We begin with a nanobody and the patch of protein it sits on. The target is a GIY-YIG nuclease family protein from Rhodobacterales, and the sequence shown may be only one domain of it.

Target sequence: MAIDRRAARAAWKQRDEIWTIYAARTGGQVWVGVTRDVEAIRNRLSFTLRMQDCRTKGMQAAWDGNLEIEALEELDPTLSPMARRDTAQERRDHWCETLGATAIEA

Starting nanobody sequence: EVQLVESGGGLVQTGGSLRLSCTASGSISSARAMGWYRQVPGTQYELVAGIRRDGRIKYEDSVKGRFTISRDNAKNTLYLQMNSLKPEDTGMYYCAGDYEGQPALSWGQGTQVTVSS

In silico complex, binder last:
Amino acid sequence: MAIDRRAARAAWKQRDEIWTIYAARTGGQVWVGVTRDVEAIRNRLSFTLRMQDCRTKGMQAAWDGNLEIEALEELDPTLSPMARRDTAQERRDHWCETLGATAIEA
Amino acid sequence: EVQLVESGGGLVQTGGSLRLSCTASGSISSARAMGWYRQVPGTQYELVAGIRRDGRIKYEDSVKGRFTISRDNAKNTLYLQMNSLKPEDTGMYYCAGDYEGQPALSWGQGTQVTVSS
């Protein structure tokens, strides 16, 4: 019984890369994006806002000193890379419509 | 991915000084901004000081006038000069950089600063 290292590596990598649709909230406004790491996005957005250098459309102008990040949905980790990308965009747009939010470009 | 390594922490008495260094594996001029964070045990990470590529600097209010952030592009090093240290400055200090082409901040592993009374 030989272990398929390529398949095992892919499964391990997929398990570690849980794509998440998230909401970012500040100033009474909402943005929705996609991330592989919610803490990483929280840290990056918080840093760029505090440095007055946030490139997310409209977020710097809305920033009120607080930033809340909420995980909305985890994508199916068994999707192919291409299907996952397409699904992520569809789910992000769905949440944008549901929440009245601005989409965050990757 | 750019790697950051901090150094210069240690134990110092109230009123003392320390200089922290953060060396980058890539060019620090490629970062849109870099900064120093600290974490006091049991608290959230706090941005202490940051410097944008264009040279604009931000300080947390409690360190203004005591801490100075600077950089040396030729040495790929970011500095934090900490003067008039207080016990409240005790914590783990981290260097962070917002590099283009990366989805997340680059972070160092931290250097401990302990200020005794």

Everything reported here, poses and outcomes alike, is a computed prediction; nothing has been measured.

In its modelled pose, the starting binder covers target helix residues from A40 to M51 and the loop running on to R55. The middle of this surface is greasy, with target F47 and M51, while target R44 and R55 bring positive charge. Binder A33, Y37, L47 and L105 rest against target F47. Binder D98 forms a salt bridge with target R44, and binder E100 forms one with target R55. In CDR1, binder R32 hydrogen-bonds to the backbone of target D53, but also lies near the like-charged target R44 and R55. In CDR2, binder R52 hydrogen-bonds to the backbone of target Q52. This is the first parent.

What does one extra methyl group do in CDR1? The variant is G35A, at a position that only grazes target F47.

Result: G35A is expected to hurt, so the parent stays. Binder A35 does press on target F47, and binder A33 gains target M51. In exchange, binder L47 loses target F47 and binder W107 loses target N43. Perhaps the added bulk disturbs neighbours that were already well placed.

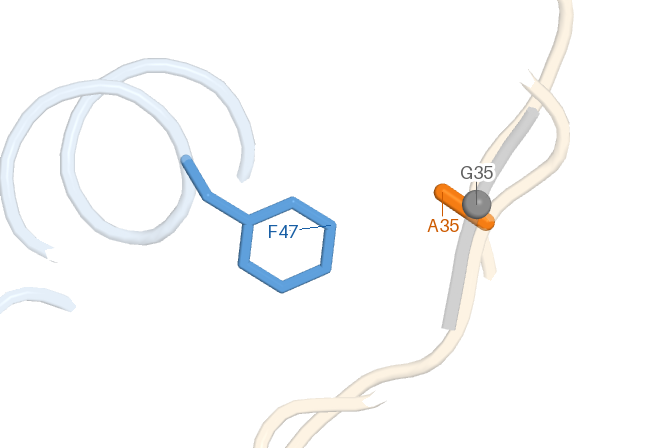
G35A in close-up beside target F47, with the old side chain gray, the new one orange and the target's residues blue. Dashes in these pictures mark polar contacts in a single prediction; the text follows the consensus of the predictions, so the two can differ.

What if two arginines change together? The variant is R32Y + R52Q, one substitution in CDR1 and one in CDR2, both near the target's D53 loop.

Result: This pair is expected to reduce affinity sharply, and the parent stays. Both arginines hydrogen-bond to target backbone, R32 at D53 and R52 at Q52. The variant has no reliably modelled pose, so its new contacts cannot be read. Two positive charges disappear at once, and the test cannot say which matters more.

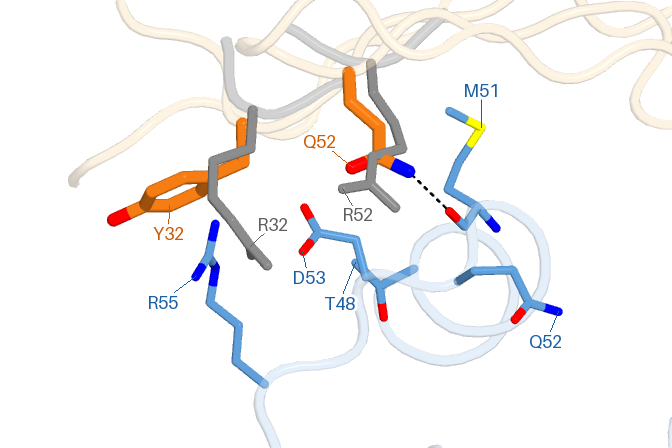
R32Y and R52Q in close-up, with target T48, M51, Q52, D53 and R55.

Can CDR2 take a reshaped pair of neighbours? The variant is G50I + I51L, at two positions that lightly touch target M51.

Result: It is a much poorer predicted binder, and the parent is kept. The model does not settle on a trustworthy placement. A likely reason is size: glycine has no side chain, and isoleucine may need room that is not there. The I51L substitution came along too, so its share is unknown.

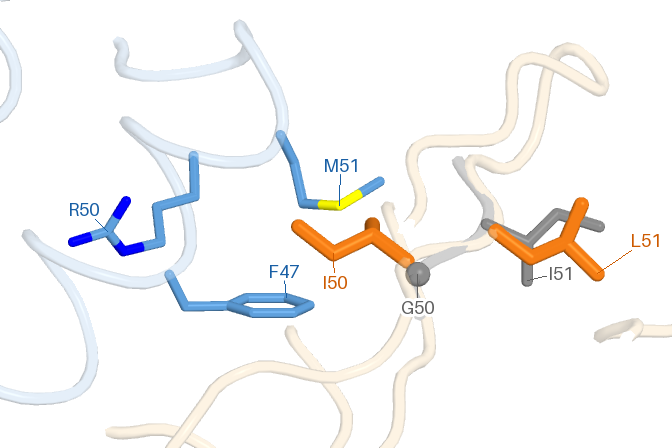
G50I and I51L laid onto the earlier design's pose, with target F47, R50 and M51.

Is one positive side chain as good as another? The variant is R52K, in CDR2, which keeps the charge but changes the shape.

Result: R52K is expected to hurt, and the parent stays. Yet the listed contacts do not change: binder K52 still rests on target M51 and D53 and still hydrogen-bonds to the backbone of target Q52. The contacts therefore do not explain the loss.

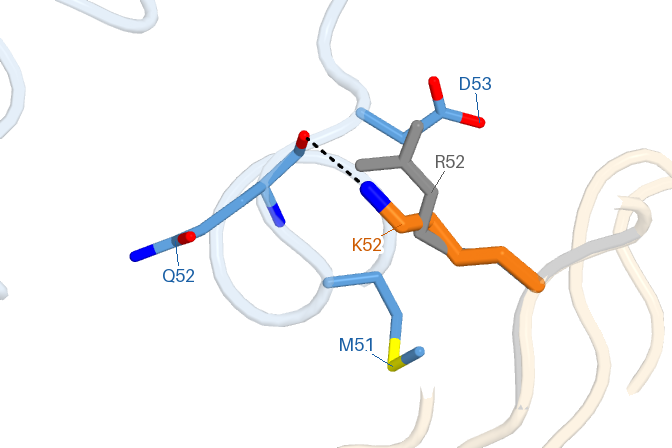
R52K, with the old binder laid onto the new pose, beside target M51, Q52 and D53.

What happens when CDR1 trades charge for grease? The variant is R32L + I51V, the second substitution being a small trim in CDR2.

Result: The pair is a poorer predicted binder, so the parent remains. Binder L32 still lies against target R55 but loses the hydrogen bond to the backbone of target D53. Binder V51 grazes target M51 much as I51 did. A greasy side chain may simply suit these charged surroundings poorly, though the two substitutions are not separated.

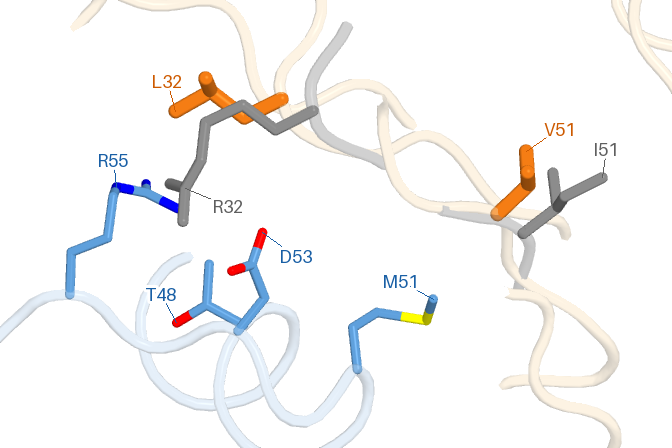
R32L and I51V in close-up, with target T48, M51, D53 and R55.

Can an aromatic ring do more than an arginine at the edge of CDR2? The variant is R56F, where the parent's side chain makes only light contact with target M51.

Result: R56F is expected to help, and it becomes the new parent. Binder F56 now lies firmly against target M51. The inference is simple: a greasy ring suits a greasy methionine better than a charged side chain does.

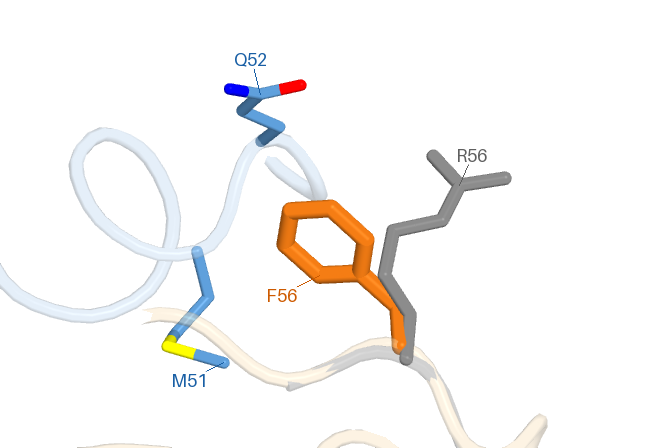
R56F, with the old binder laid onto the new pose, beside target M51 and Q52.

What if glycine 50 becomes long and charged? The variant is G50R, a single substitution in CDR2 near target M51.

Result: G50R is expected to reduce affinity severely, and the parent with F56 stays. No dependable pose emerges, so there are no new contacts to interpret. Since this substitution stands alone, the loss belongs to position 50, and lack of space is a reasonable suspicion.

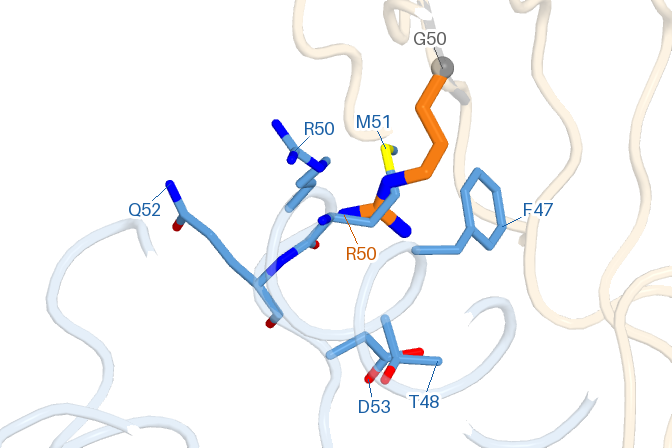
G50R laid onto the earlier design's pose, with target F47, T48, R50, M51, Q52 and D53.

Can CDR1 shed a charge while CDR3 gains a ring? The variant is R32H + A104F. Binder A104 makes only faint contact with target A40 and R44.

Result: Together these substitutions are expected to enhance affinity, and both enter the new parent. Binder H32 keeps target R55 but gives up the hydrogen bond and salt bridge that R32 made with target D53. Binder F104 spreads over target D37, A40 and I41, and binder D98 gains a salt bridge with target R55, though it also nears the like-charged D53. The ring's cover over greasy A40 and I41 may be what pays, but the pair is not separated.

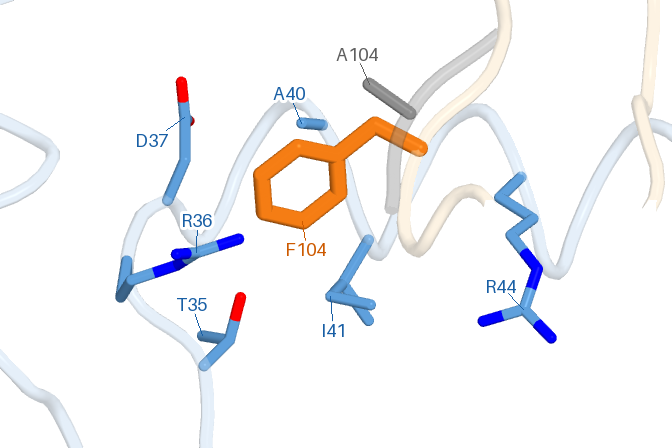
A104F in close-up, with target T35, R36, D37, A40, I41 and R44.

Does a smaller greasy side chain serve as well as the CDR3 ring? The variant is R52K + F104L, which also revisits CDR2.

Result: It is a far poorer predicted binder, and the parent holds. Binder L104 keeps target A40 and I41 but loses D37. Binder K52 keeps its hydrogen bond to the backbone of target Q52, but loses the one to M51 and its packing there. Binder F56 also comes away from target M51. Leucine offers less surface than phenylalanine, but blame cannot be divided between the two.

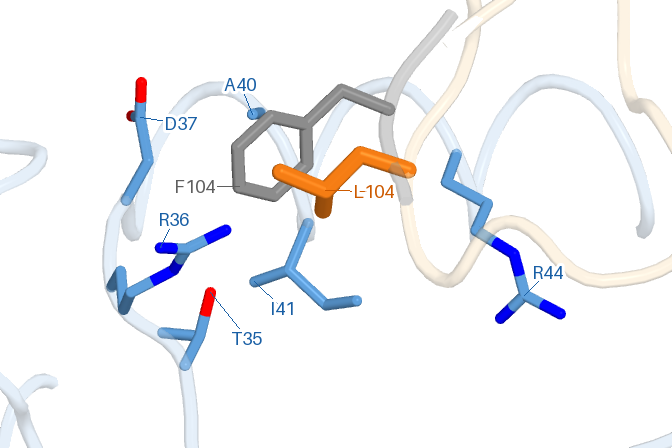
F104L in close-up, with target T35, R36, D37, A40, I41 and R44.

What do a charge and a ring in CDR3 contribute? The variant is D98N + F104A, which removes both.

Result: The pair is expected to hurt, so the parent stays. Binder N98 still touches target F47 but loses the salt bridges with target R44 and R55. Binder A104 keeps only a faint contact with target A40. Losing the negative charge beside two arginines is a plausible cost, but the whole pose shifts, so contact-by-contact comparison needs care.

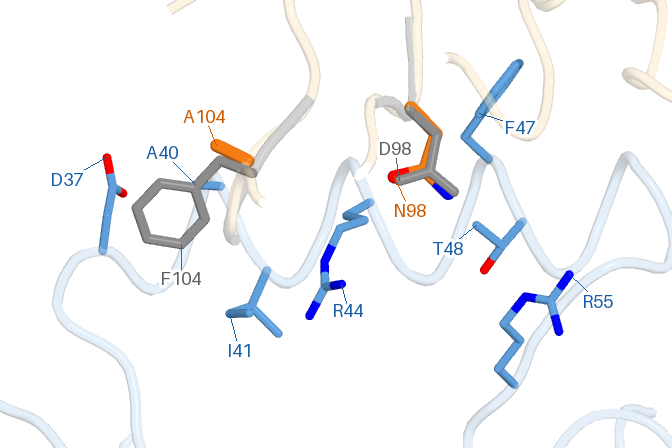
D98N and F104A in close-up, with target D37, A40, I41, R44, F47, T48 and R55.

Can flexible or branched side chains replace their CDR3 counterparts? The variant is F104M + L105I, two neighbours that both stay greasy.

Result: This is a poorer predicted binder, and the parent remains. Binder M104 keeps target A40 but loses D37 and I41. Binder I105 keeps target R44 and F47 but loses N43. Greasiness alone seems not to be enough; shape may matter too, at one position or both.

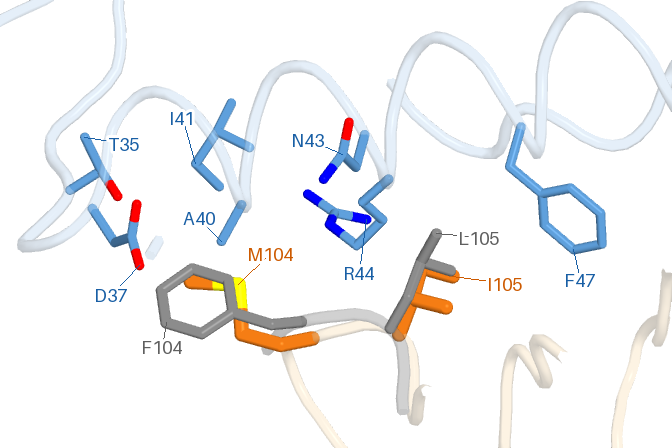
F104M and L105I in close-up, with target T35, D37, A40, I41, N43, R44 and F47.

Can more grease in CDR1 make up for a lost charge in CDR3? The variant is A33I + D98Q.

Result: It is expected to reduce affinity greatly, and the parent is retained. Binder I33 reaches target F47, T48, M51 and D53, more than A33 does. Binder Q98 touches target R44 but no longer forms salt bridges with R44 and R55 or rests on F47. Binder K58 also loses target R50. Neutral glutamine cannot replace aspartate's charge, which may outweigh the added contacts, although I33 could also contribute to the loss.

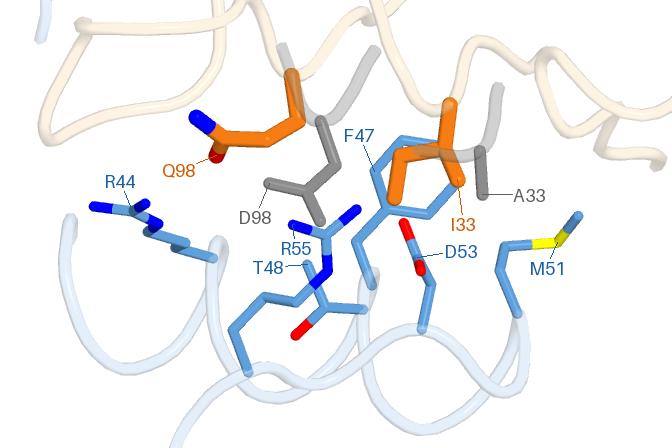
A33I and D98Q in close-up, with target R44, F47, T48, M51, D53 and R55.

What if CDR1 gains a negative charge and CDR2 loses a positive one? The variant is M34E + R52N. Binder M34 only brushes target F47.

Result: The pair is expected to help, and both substitutions join the new parent. Binder E34 touches target F47 as lightly as M34 did. Binder N52 keeps a hydrogen bond to the backbone of target M51 but loses the one to Q52 and the packing on M51 and D53. Binder A33 gains target D53 and D98 gains T48, while K58 loses R50 and M51. With gains and losses so mixed, the contacts do not clearly explain the improvement.

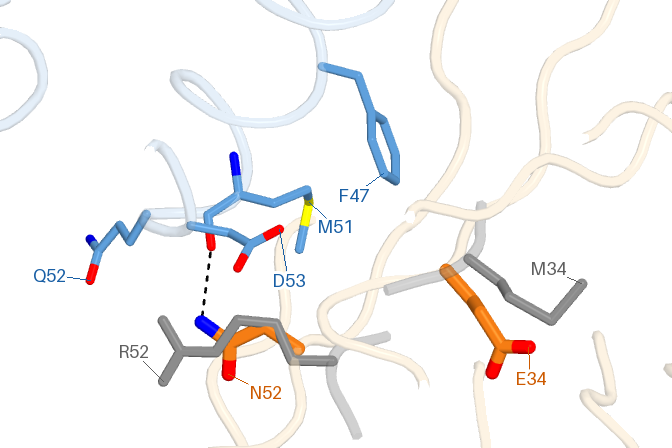
M34E and R52N in close-up, with target F47, M51, Q52 and D53.

How much does the CDR1 backbone matter? The variant is A33P + S106I. Binder A33 touches target F47, M51 and D53, while S106 has no steady target contact.

Result: It is a much poorer predicted binder, and the parent stays. The model gives no pose worth trusting. Proline restricts the backbone, which may spoil the loop's shape, but S106I changes at the same time and cannot be excluded.

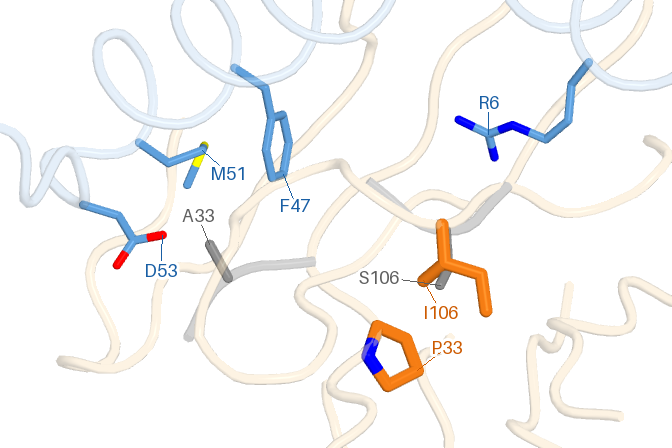
A33P and S106I laid onto the earlier design's pose, with target R6, F47, M51 and D53.

Can two greasy contacts tolerate some polarity? The variant is F56Y + L105T, in CDR2 and CDR3.

Result: Affinity is expected to fall heavily, so the parent is unchanged. Binder Y56 still rests on target M51 and Q52, just as F56 does. Binder T105 keeps only faint contact with target N43, R44 and F47, where L105 packs well. Threonine is smaller and more polar than leucine, which makes it the likelier culprit, though not a proven one.

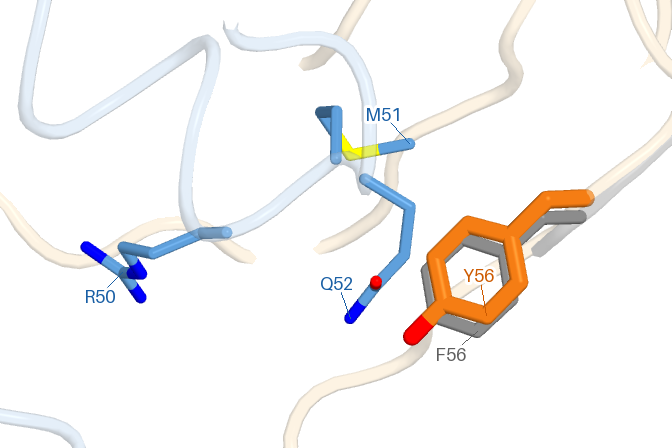
F56Y in close-up, with target R50, M51 and Q52.

Does a modest side chain at position 50 fare differently alongside a trimmed CDR3? The variant is G50V + F104L.

Result: The pair is expected to hurt badly, and the parent stays. No firm pose is available, so the contacts cannot assign the loss. Valine adds bulk in place of glycine while leucine removes the ring, and either could contribute.

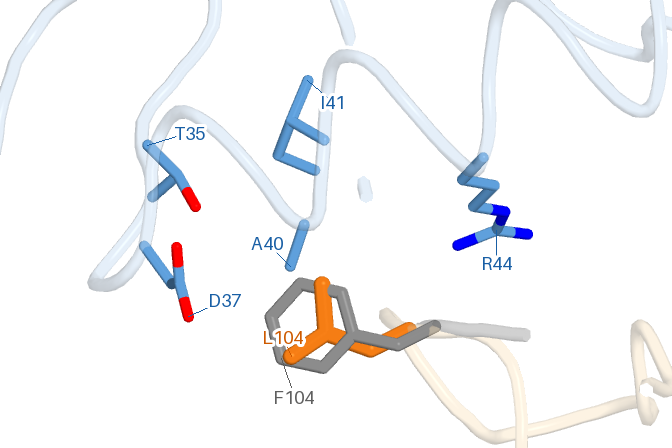
F104L in close-up, with target T35, D37, A40, I41 and R44.

What if CDR1 becomes positive again while CDR3 loses its ring? The variant is H32K + F104A.

Result: This is a far poorer predicted binder, and the parent is kept. Binder K32 touches target D53 as well as R55, but places like charge near R55. Binder A104 only grazes target A40 and R44, giving up the broad cover of F104. Lost greasy surface is a reasonable inference, but the shares of the two substitutions remain unknown.

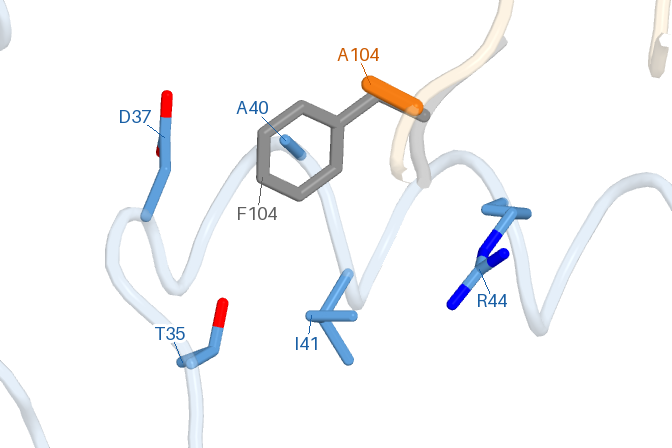
F104A in close-up, with target T35, D37, A40, I41 and R44.

Could an aromatic ring at position 50 find a partner of its own? The variant is G50Y, tested alone beside target M51.

Result: G50Y is expected to reduce affinity drastically, and the parent stands. Again there is no credible pose to read. Tyrosine is far larger than glycine, so crowding is the natural inference.

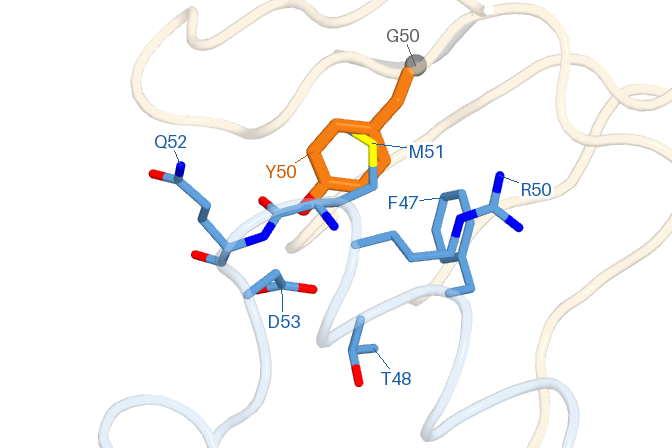
G50Y laid onto the earlier design's pose, with target F47, T48, R50, M51, Q52 and D53.

The overall best is therefore the parent carrying R32H, M34E, R52N, R56F and A104F. It is a far better predicted binder than the start, with a confidently modelled interface.

Final nanobody sequence: EVQLVESGGGLVQTGGSLRLSCTASGSISSAHAEGWYRQVPGTQYELVAGINRDGFIKYEDSVKGRFTISRDNAKNTLYLQMNSLKPEDTGMYYCAGDYEGQPFLSWGQGTQVTVSS

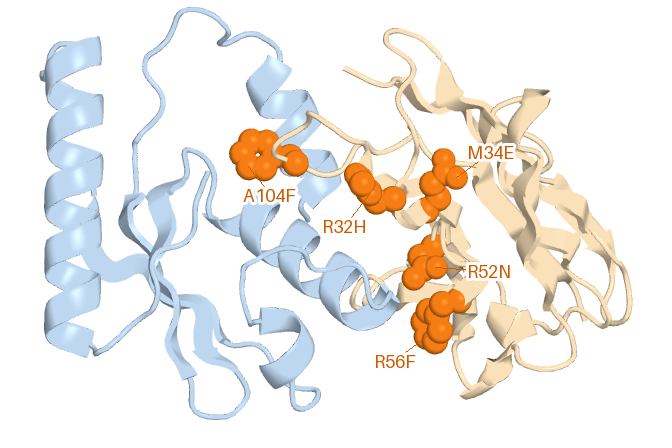
The whole final complex, with the target pale blue, the binder pale orange and the side chains that differ from the start shown as orange spheres.

What does this target want from a binder? The predictions favor a greasy core framed by well-placed charge. Binder A33, Y37, L47 and L105 meet target F47. At 105, leucine is favored over isoleucine or threonine, though both were tested in pairs. At 56, phenylalanine against target M51 is the clearest gain, because R56F was tested alone. At 104, the predictions favor a large aromatic ring over target D37, A40 and I41; alanine, leucine and methionine all appear in poorer variants, always with a partner substitution.

Binder D98 should probably keep its negative charge, facing target R44 and R55. Both neutral replacements appear in poorer pairs. Position 32 favors histidine in the company of F104, while leucine, tyrosine and lysine come out worse in their pairs. At 52, lysine is disfavored and asparagine is accepted alongside E34, for reasons the contacts leave open.

The firmest warning concerns binder G50: keep it glycine. Arginine and tyrosine each fail badly in the predictions on their own, and isoleucine and valine do so in pairs. G35 also looks best left alone, and proline at 33 is a risk.